Biochemist: How does a small helical binder cover a greasy patch while accommodating the polar and charged groups around it? That is the problem on this Acinetobacter HTH arsR-type domain-containing protein.

The target is: MDQTDFFKCLSDPTRLDILKLVMLKQNVCVCEFSSFLELSQPKISRHLALLRNLSILLDQRQGQWVYYRLNPDLPAWAKSVLNIIQQESILENQSGKSCMIPISCE

The starting minibinder is: DEEELRMYEEPLSTLETIMAALAAGEEPGMSPREARRDFRTLATIHRMLHRAEMRVRRRIAAAQ

The two are predicted to dock like this:
Amino acid sequence: MDQTDFFKCLSDPTRLDILKLVMLKQNVCVCEFSSFLELSQPKISRHLALLRNLSILLDQRQGQWVYYRLNPDLPAWAKSVLNIIQQESILENQSGKSCMIPISCE
Amino acid sequence: DEEELRMYEEPLSTLETIMAALAAGEEPGMSPREARRDFRTLATIHRMLHRAEMRVRRRIAAAQ
């Protein structure tokens, strides 16, 4: 994976927020992204497709739902960048809001 | 250590190149508003990586 393509993908704040949520929750579905980020599911799905096409996220079907997780086979430099982003970007707006119970995915 | 420090060098250089292109309006199909938004996002990532690099450099210096 080209570093230029990786960072161009991360330059969109929505895709960056998607990655932050995946690193926090693991195994996240479209409805959870939509609820937490307050964006429409079609918009979220477009961003997920871009991240999947670069193999940054992997999808897995579980029943009727598709869940996304970080690709464990990412290059070491990419994993290091993402880990730093997670450490520096702890979500402050967690005023009791949680995406642990997905409404539309179940 | 030196291996960890090397891990930051190329990503930081890549970020700086992309950010310069955004600032110059060189990204095709991107509005000025989109370019500014993306620039700010990458600037935040760049600052995070630079801080991490500085922590490694301080650790190396302290080990001497």

Structural biologist: Two binder helices face the target's hydrophobic Phe7, Val81, Ile84 and Ile85, bordered by its Gln3, Ser11, Asp12 and Glu88. None of these binders has been made or assayed; structures and outcomes alike are predictions. Each mutation alters the baseline, meaning the best binder so far.

Biochemist: Binder Ile45 rests against target Leu10, Leu16 and Ile85. What does p.Ile45Tyr do?

Structural biologist: Predicted binding is far weaker. Tyrosine keeps those neighbours and hydrogen-bonds to the Leu10 backbone, but the binder's first helix loses contacts. The ring is probably too bulky, shifting the whole fit.

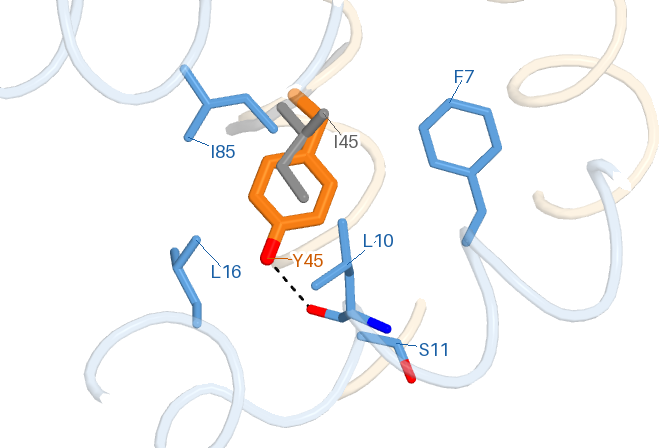
Binder p.Ile45Tyr near target Leu10, Leu16 and Ile85, with the old side chain gray, the new one orange and target residues blue. Dashes in these pictures mark polar contacts in a single prediction; the text counts only contacts that most of the models share.

Biochemist: And p.Asp38Asn, where the aspartate hydrogen-bonds to target Ser11?

Structural biologist: That mutant scores above the start and becomes the baseline. Asparagine still touches Ser11, though without a steady hydrogen bond. The benefit may come from removing a negative charge near target Asp12.

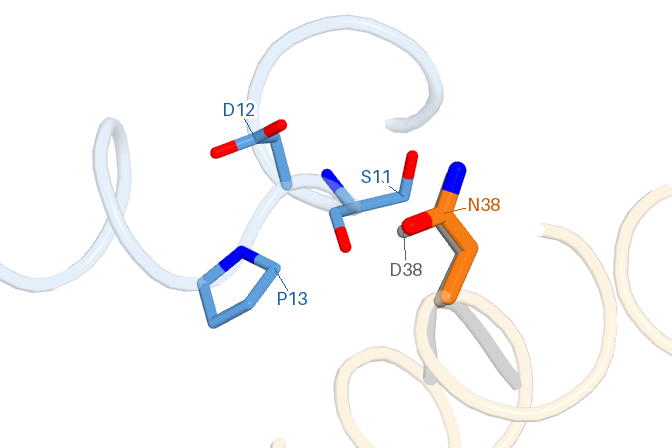
Binder p.Asp38Asn beside target Ser11, Asp12 and Pro13.

Biochemist: Back at the isoleucine against target Leu10, Leu16 and Ile85, what about p.Ile45Val?

Structural biologist: It is predicted to weaken binding. Valine, one carbon smaller, retains Leu16 and Ile85 but no longer reaches Leu10. Together with the tyrosine result, that suggests a pocket of about isoleucine's size.

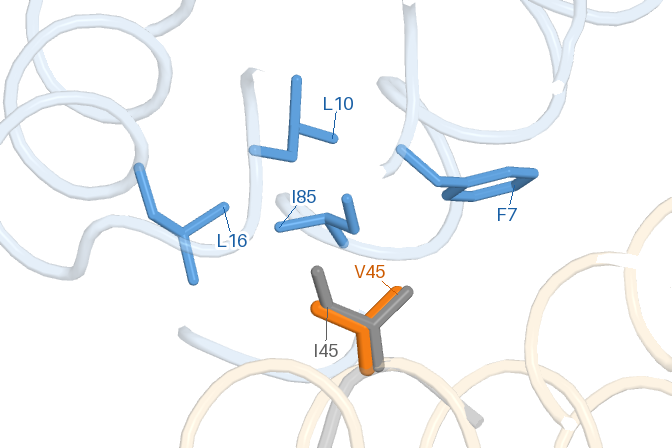
Binder p.Ile45Val among target Leu10, Leu16 and Ile85.

Biochemist: Pro11, in the binder's first helix, touches target Gln3 and Phe7. How does p.Pro11Asn fare?

Structural biologist: Predicted binding is stronger, and the mutation is kept. Asparagine hydrogen-bonds to target Gln3 and the Trp77 backbone while contacting Phe7 and Val81. Either the added contacts or the removal of proline, which interrupts a helix's backbone hydrogen bonding, could be responsible.

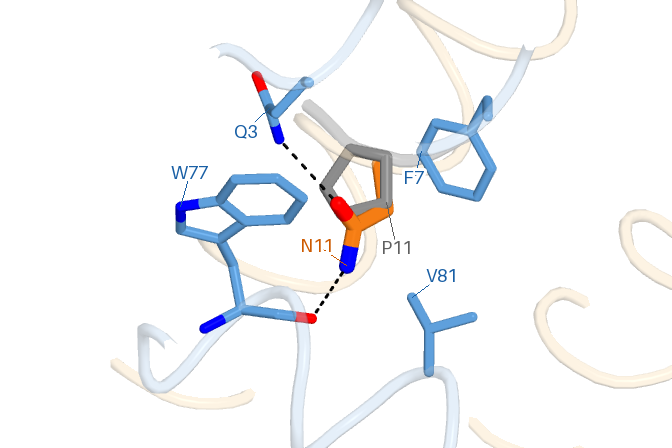
Binder p.Pro11Asn with target Gln3, Phe7, Trp77 and Val81.

Biochemist: Binder Arg37 forms a salt bridge with target Asp12 and leans on Pro13. What happens with p.Arg37Met?

Structural biologist: It scores level with the baseline, so arginine stays. Methionine keeps the Pro13 contact and gives up the bridge, which apparently adds little, as is common where water competes for the charges.

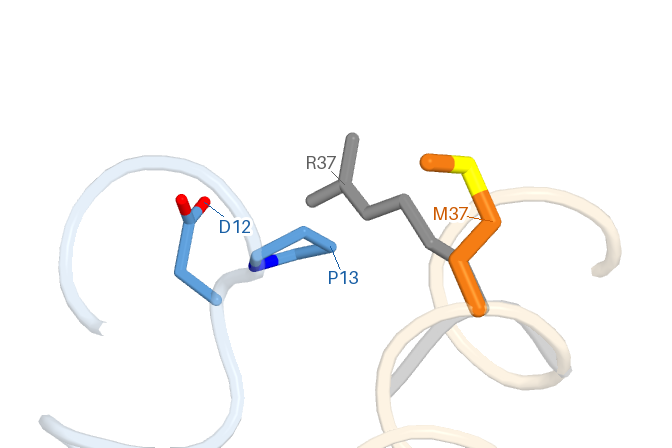
Binder p.Arg37Met beside target Asp12 and Pro13.

Biochemist: What about p.Leu15Tyr, at a leucine lying against target Phe7?

Structural biologist: This is a much poorer predicted binder. The model cannot place it reliably, so there are no trustworthy contacts to explain the result.

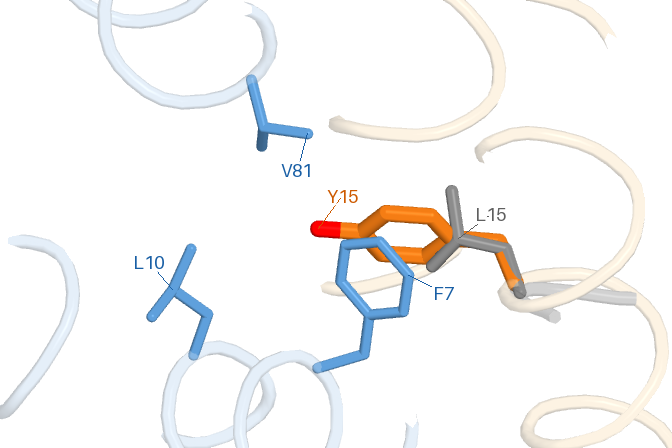
Binder p.Leu15Tyr near target Phe7, Leu10 and Val81.

Biochemist: On the binder's second helix, Met48 meets target Ile85 and Glu88. What comes of p.Met48Val?

Structural biologist: Predicted binding is weaker. Valine keeps Glu88 but trades Ile85 for Ile84. Methionine's longer reach may matter, and branched valine is also less comfortable in a helix.

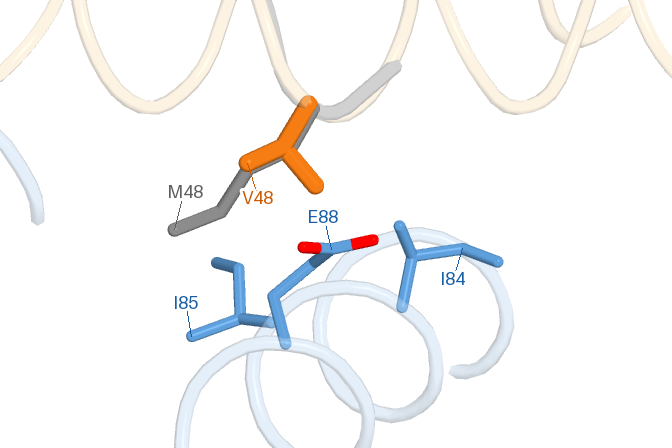
Binder p.Met48Val facing target Ile84, Ile85 and Glu88.

Biochemist: Suppose the leucine against target Phe7 turns polar, with p.Leu15Gln?

Structural biologist: Predicted binding is essentially unchanged, and leucine remains. Glutamine still touches Phe7, and binder Leu42 now does too, while binder Thr41 loses its hydrogen bond to the target's Ser11 backbone. Position 15 seems not to require a purely hydrophobic residue.

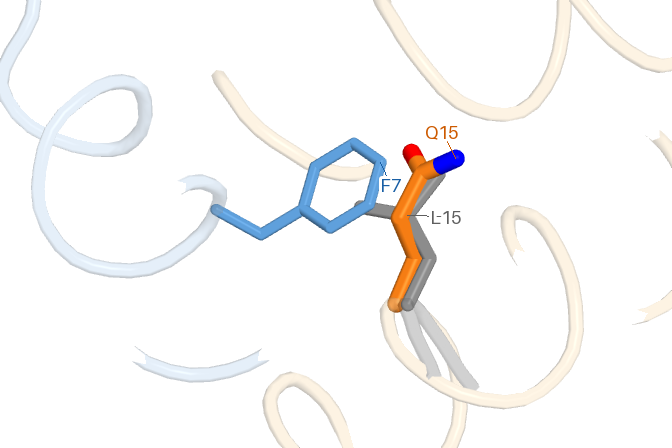
Binder p.Leu15Gln next to target Phe7.

Biochemist: Binder Tyr8 only grazes target Ser80 and Ile84 in this baseline. What does p.Tyr8Leu give?

Structural biologist: A better predicted binder, which becomes the baseline. Leucine's contact with those residues is just as faint, so local packing does not explain it. Binder Leu49 gains contact with target Phe7, perhaps because the helices settle differently.

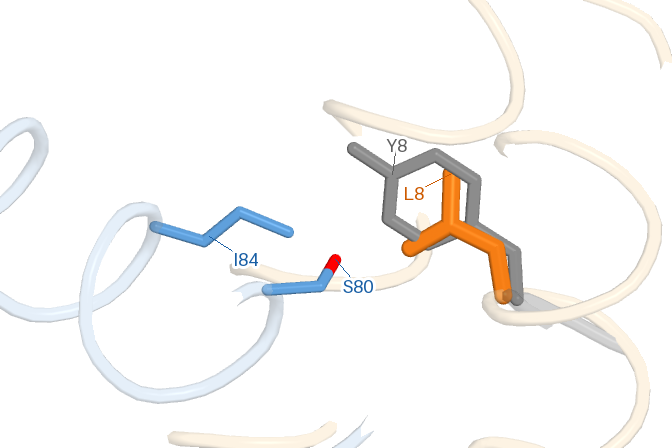
Binder p.Tyr8Leu near target Ser80 and Ile84.

Biochemist: Binder Leu15 still touches target Phe7. How does p.Leu15Tyr behave in this background?

Structural biologist: It scores far below the baseline. Tyrosine reaches Phe7, but binder Met7, Asn11 and Ile18 lose their respective links to target Trp77, Gln3 and Lys8. Since glutamine is tolerated, the likely problem is a rigid ring displacing the first helix.

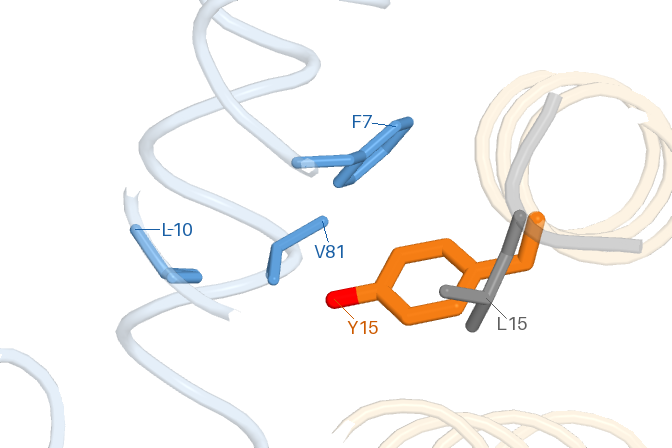
Binder p.Leu15Tyr with target Phe7, Leu10 and Val81.

Biochemist: Glu27, in the binder's loop, pairs with the charge of target Lys8. And p.Glu27Asp?

Structural biologist: Predicted binding hardly moves, so glutamate stays. The shorter aspartate makes no lasting target contact, suggesting that this salt bridge is dispensable.

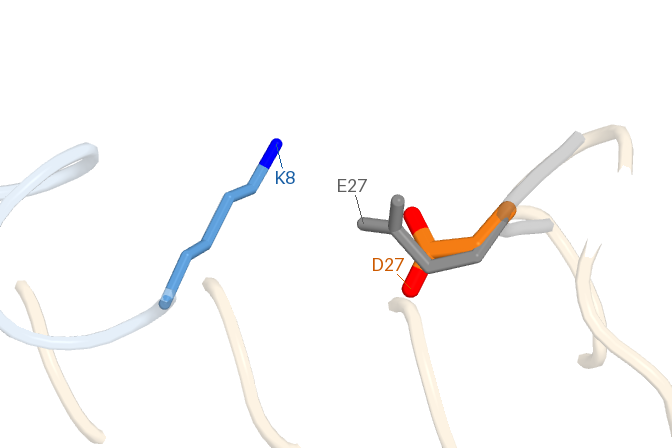
Binder p.Glu27Asp near target Lys8.

Biochemist: Binder Leu49 sits among target Phe7, Val81 and Ile84. What is the effect of p.Leu49Tyr?

Structural biologist: It is predicted to weaken binding greatly. Tyrosine retains Val81 and Ile84 but loses Phe7, and binder Asn11 loses target Val81 and the Trp77 backbone bond. Crowding at the centre probably outweighs a new salt bridge between binder Arg51 and target Glu92.

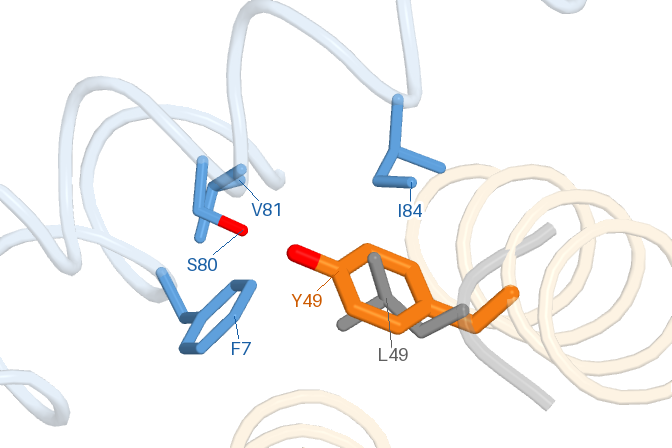
Binder p.Leu49Tyr among target Phe7, Val81 and Ile84.

Biochemist: How about p.Met7Leu, where methionine covers target Ala76 and Trp77?

Structural biologist: The two score about alike, and methionine is retained. Leucine covers the same pair, so either hydrophobic chain appears adequate.

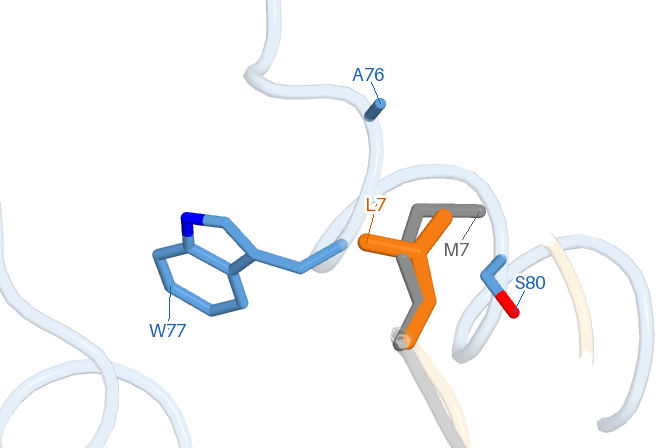
Binder p.Met7Leu beside target Ala76, Trp77 and Ser80.

Biochemist: Binder Asn11 hydrogen-bonds to target Gln3 and the Trp77 backbone, and touches Phe7 and Val81. What happens with p.Asn11Leu?

Structural biologist: Predicted binding is about the same, so asparagine stays. Leucine contacts all four residues without those hydrogen bonds. The earlier gain therefore probably reflects losing proline or reaching Trp77 and Val81, more than any particular polar bond.

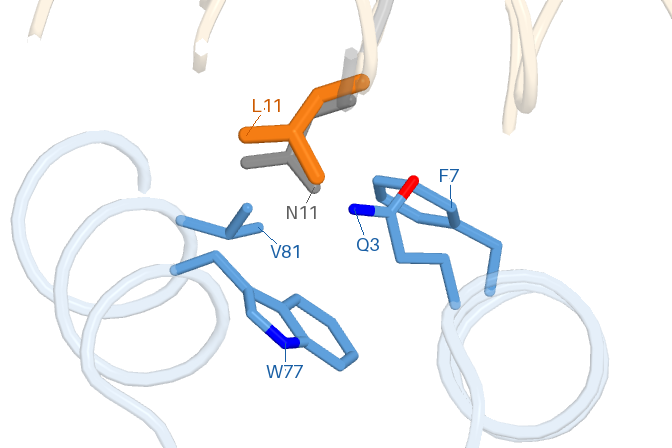
Binder p.Asn11Leu with target Gln3, Phe7, Trp77 and Val81.

Biochemist: Binder Arg55 just brushes target Glu88. What does the charge reversal p.Arg55Glu do?

Structural biologist: It leaves predicted binding much as it is and is not adopted. Glutamate has no persistent target contact, so this position is probably too peripheral for its charge to matter.

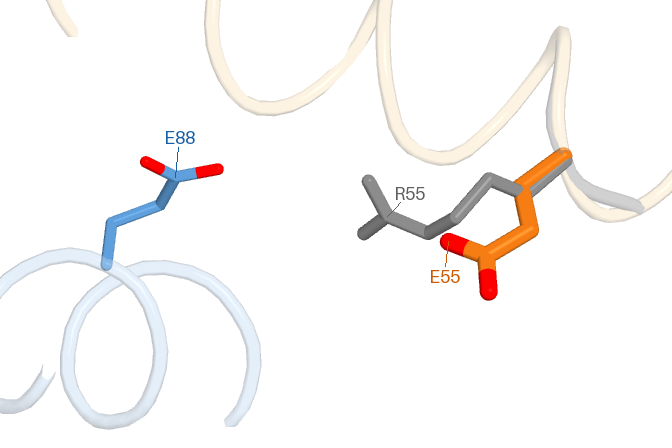
Binder p.Arg55Glu near target Glu88.

Biochemist: And p.Ile18Leu, at an isoleucine spanning target Thr4, Phe7 and Lys8?

Structural biologist: That mutant scores on a par with the baseline, which stands. Leucine keeps Phe7 and Lys8, while binder Thr14 picks up target Thr4, possibly compensating.

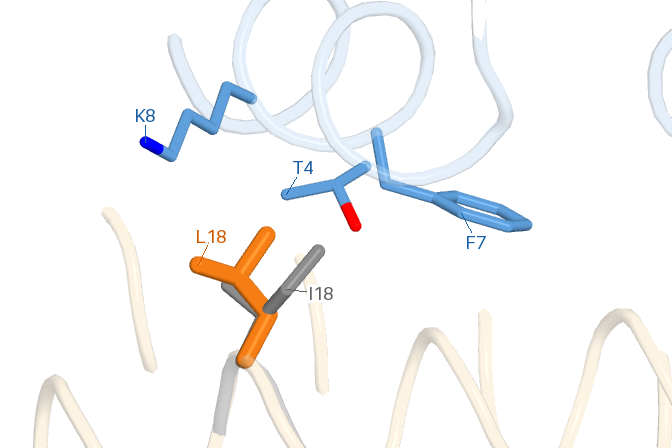
Binder p.Ile18Leu alongside target Thr4, Phe7 and Lys8.

Biochemist: Binder Asn38 lies against target Ser11. How does p.Asn38Leu compare?

Structural biologist: It is a poorer predicted binder. Leucine still touches Ser11, but binder Ile18 loses target Lys8, and binder Arg37 loses target Pro13. With aspartate also below asparagine, this spot seems to prefer a neutral polar group.

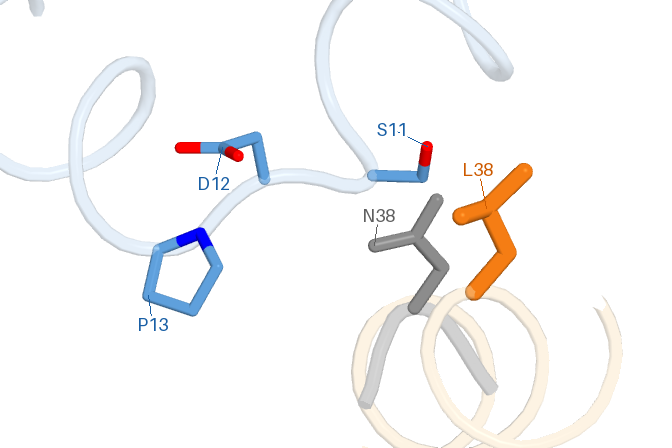
Binder p.Asn38Leu beside target Ser11, Asp12 and Pro13.

Biochemist: Binder Ala52 touches target Ile84. What about p.Ala52Arg?

Structural biologist: There is no clear change in predicted binding, and alanine remains. Arginine keeps Ile84 and hydrogen-bonds to target Gln87, while binder Leu49 loses target Phe7. Those effects may cancel.

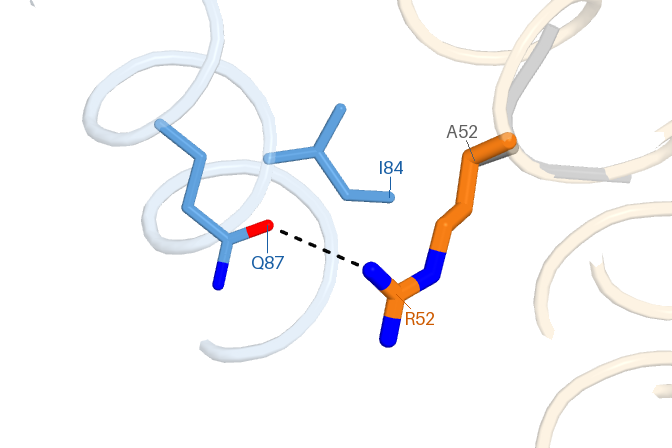
Binder p.Ala52Arg facing target Ile84 and Gln87.

Biochemist: What follows from p.Leu42Phe, where leucine rests on target Ser11?

Structural biologist: Predicted binding is much weaker. Phenylalanine touches target Phe7 and Lys8 as well as Ser11, but binder Ile18 loses Lys8. The ring may intrude on its neighbour's space, so touching more residues need not mean fitting better.

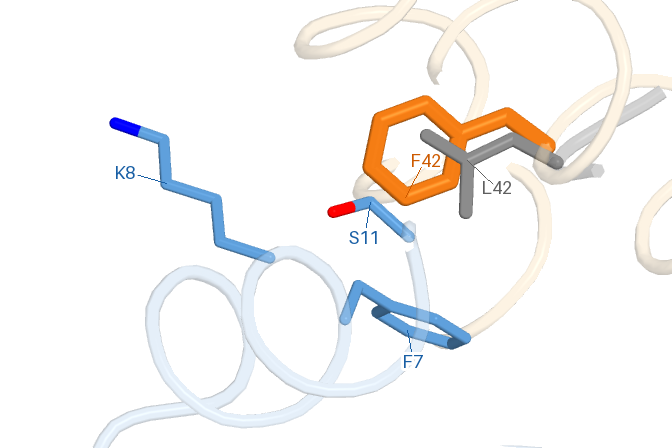
Binder p.Leu42Phe among target Phe7, Lys8 and Ser11.

Biochemist: Which design ranks highest overall?

Structural biologist: The one combining p.Tyr8Leu, p.Pro11Asn and p.Asp38Asn. It scores far above the start, and its interface is confidently predicted.

Its sequence is: DEEELRMLEENLSTLETIMAALAAGEEPGMSPREARRNFRTLATIHRMLHRAEMRVRRRIAAAQ

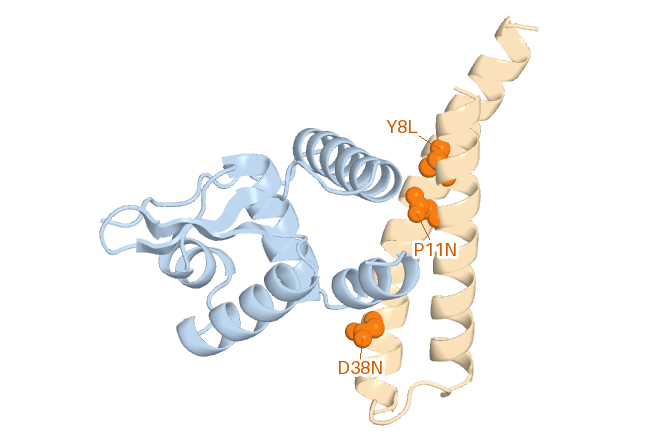
The final complex, with the target pale blue, the binder pale orange and the side chains of binder Leu8, Asn11 and Asn38 as orange spheres.

Biochemist: So what does this target want from a binder?

Structural biologist: The predictions favor closely fitted, nonaromatic hydrophobic side chains on the binder's second helix: Ile45 against target Leu10, Leu16 and Ile85, Met48 reaching target Ile85, and Leu49 among target Phe7, Val81 and Ile84. Beside target Ser11 and Asp12, they favor neutral, polar asparagine at binder position 38. On the first helix, they prefer leucine to tyrosine at 8, asparagine or leucine to proline at 11, and accept leucine or glutamine at 15, against target Phe7.

The peripheral charged contacts at binder positions 27, 37 and 55 each appear to matter little. The predictions argue against shortening 45 or 48 to valine, and most strongly against aromatic bulk: tyrosine at 15, 45 or 49, or phenylalanine at 42.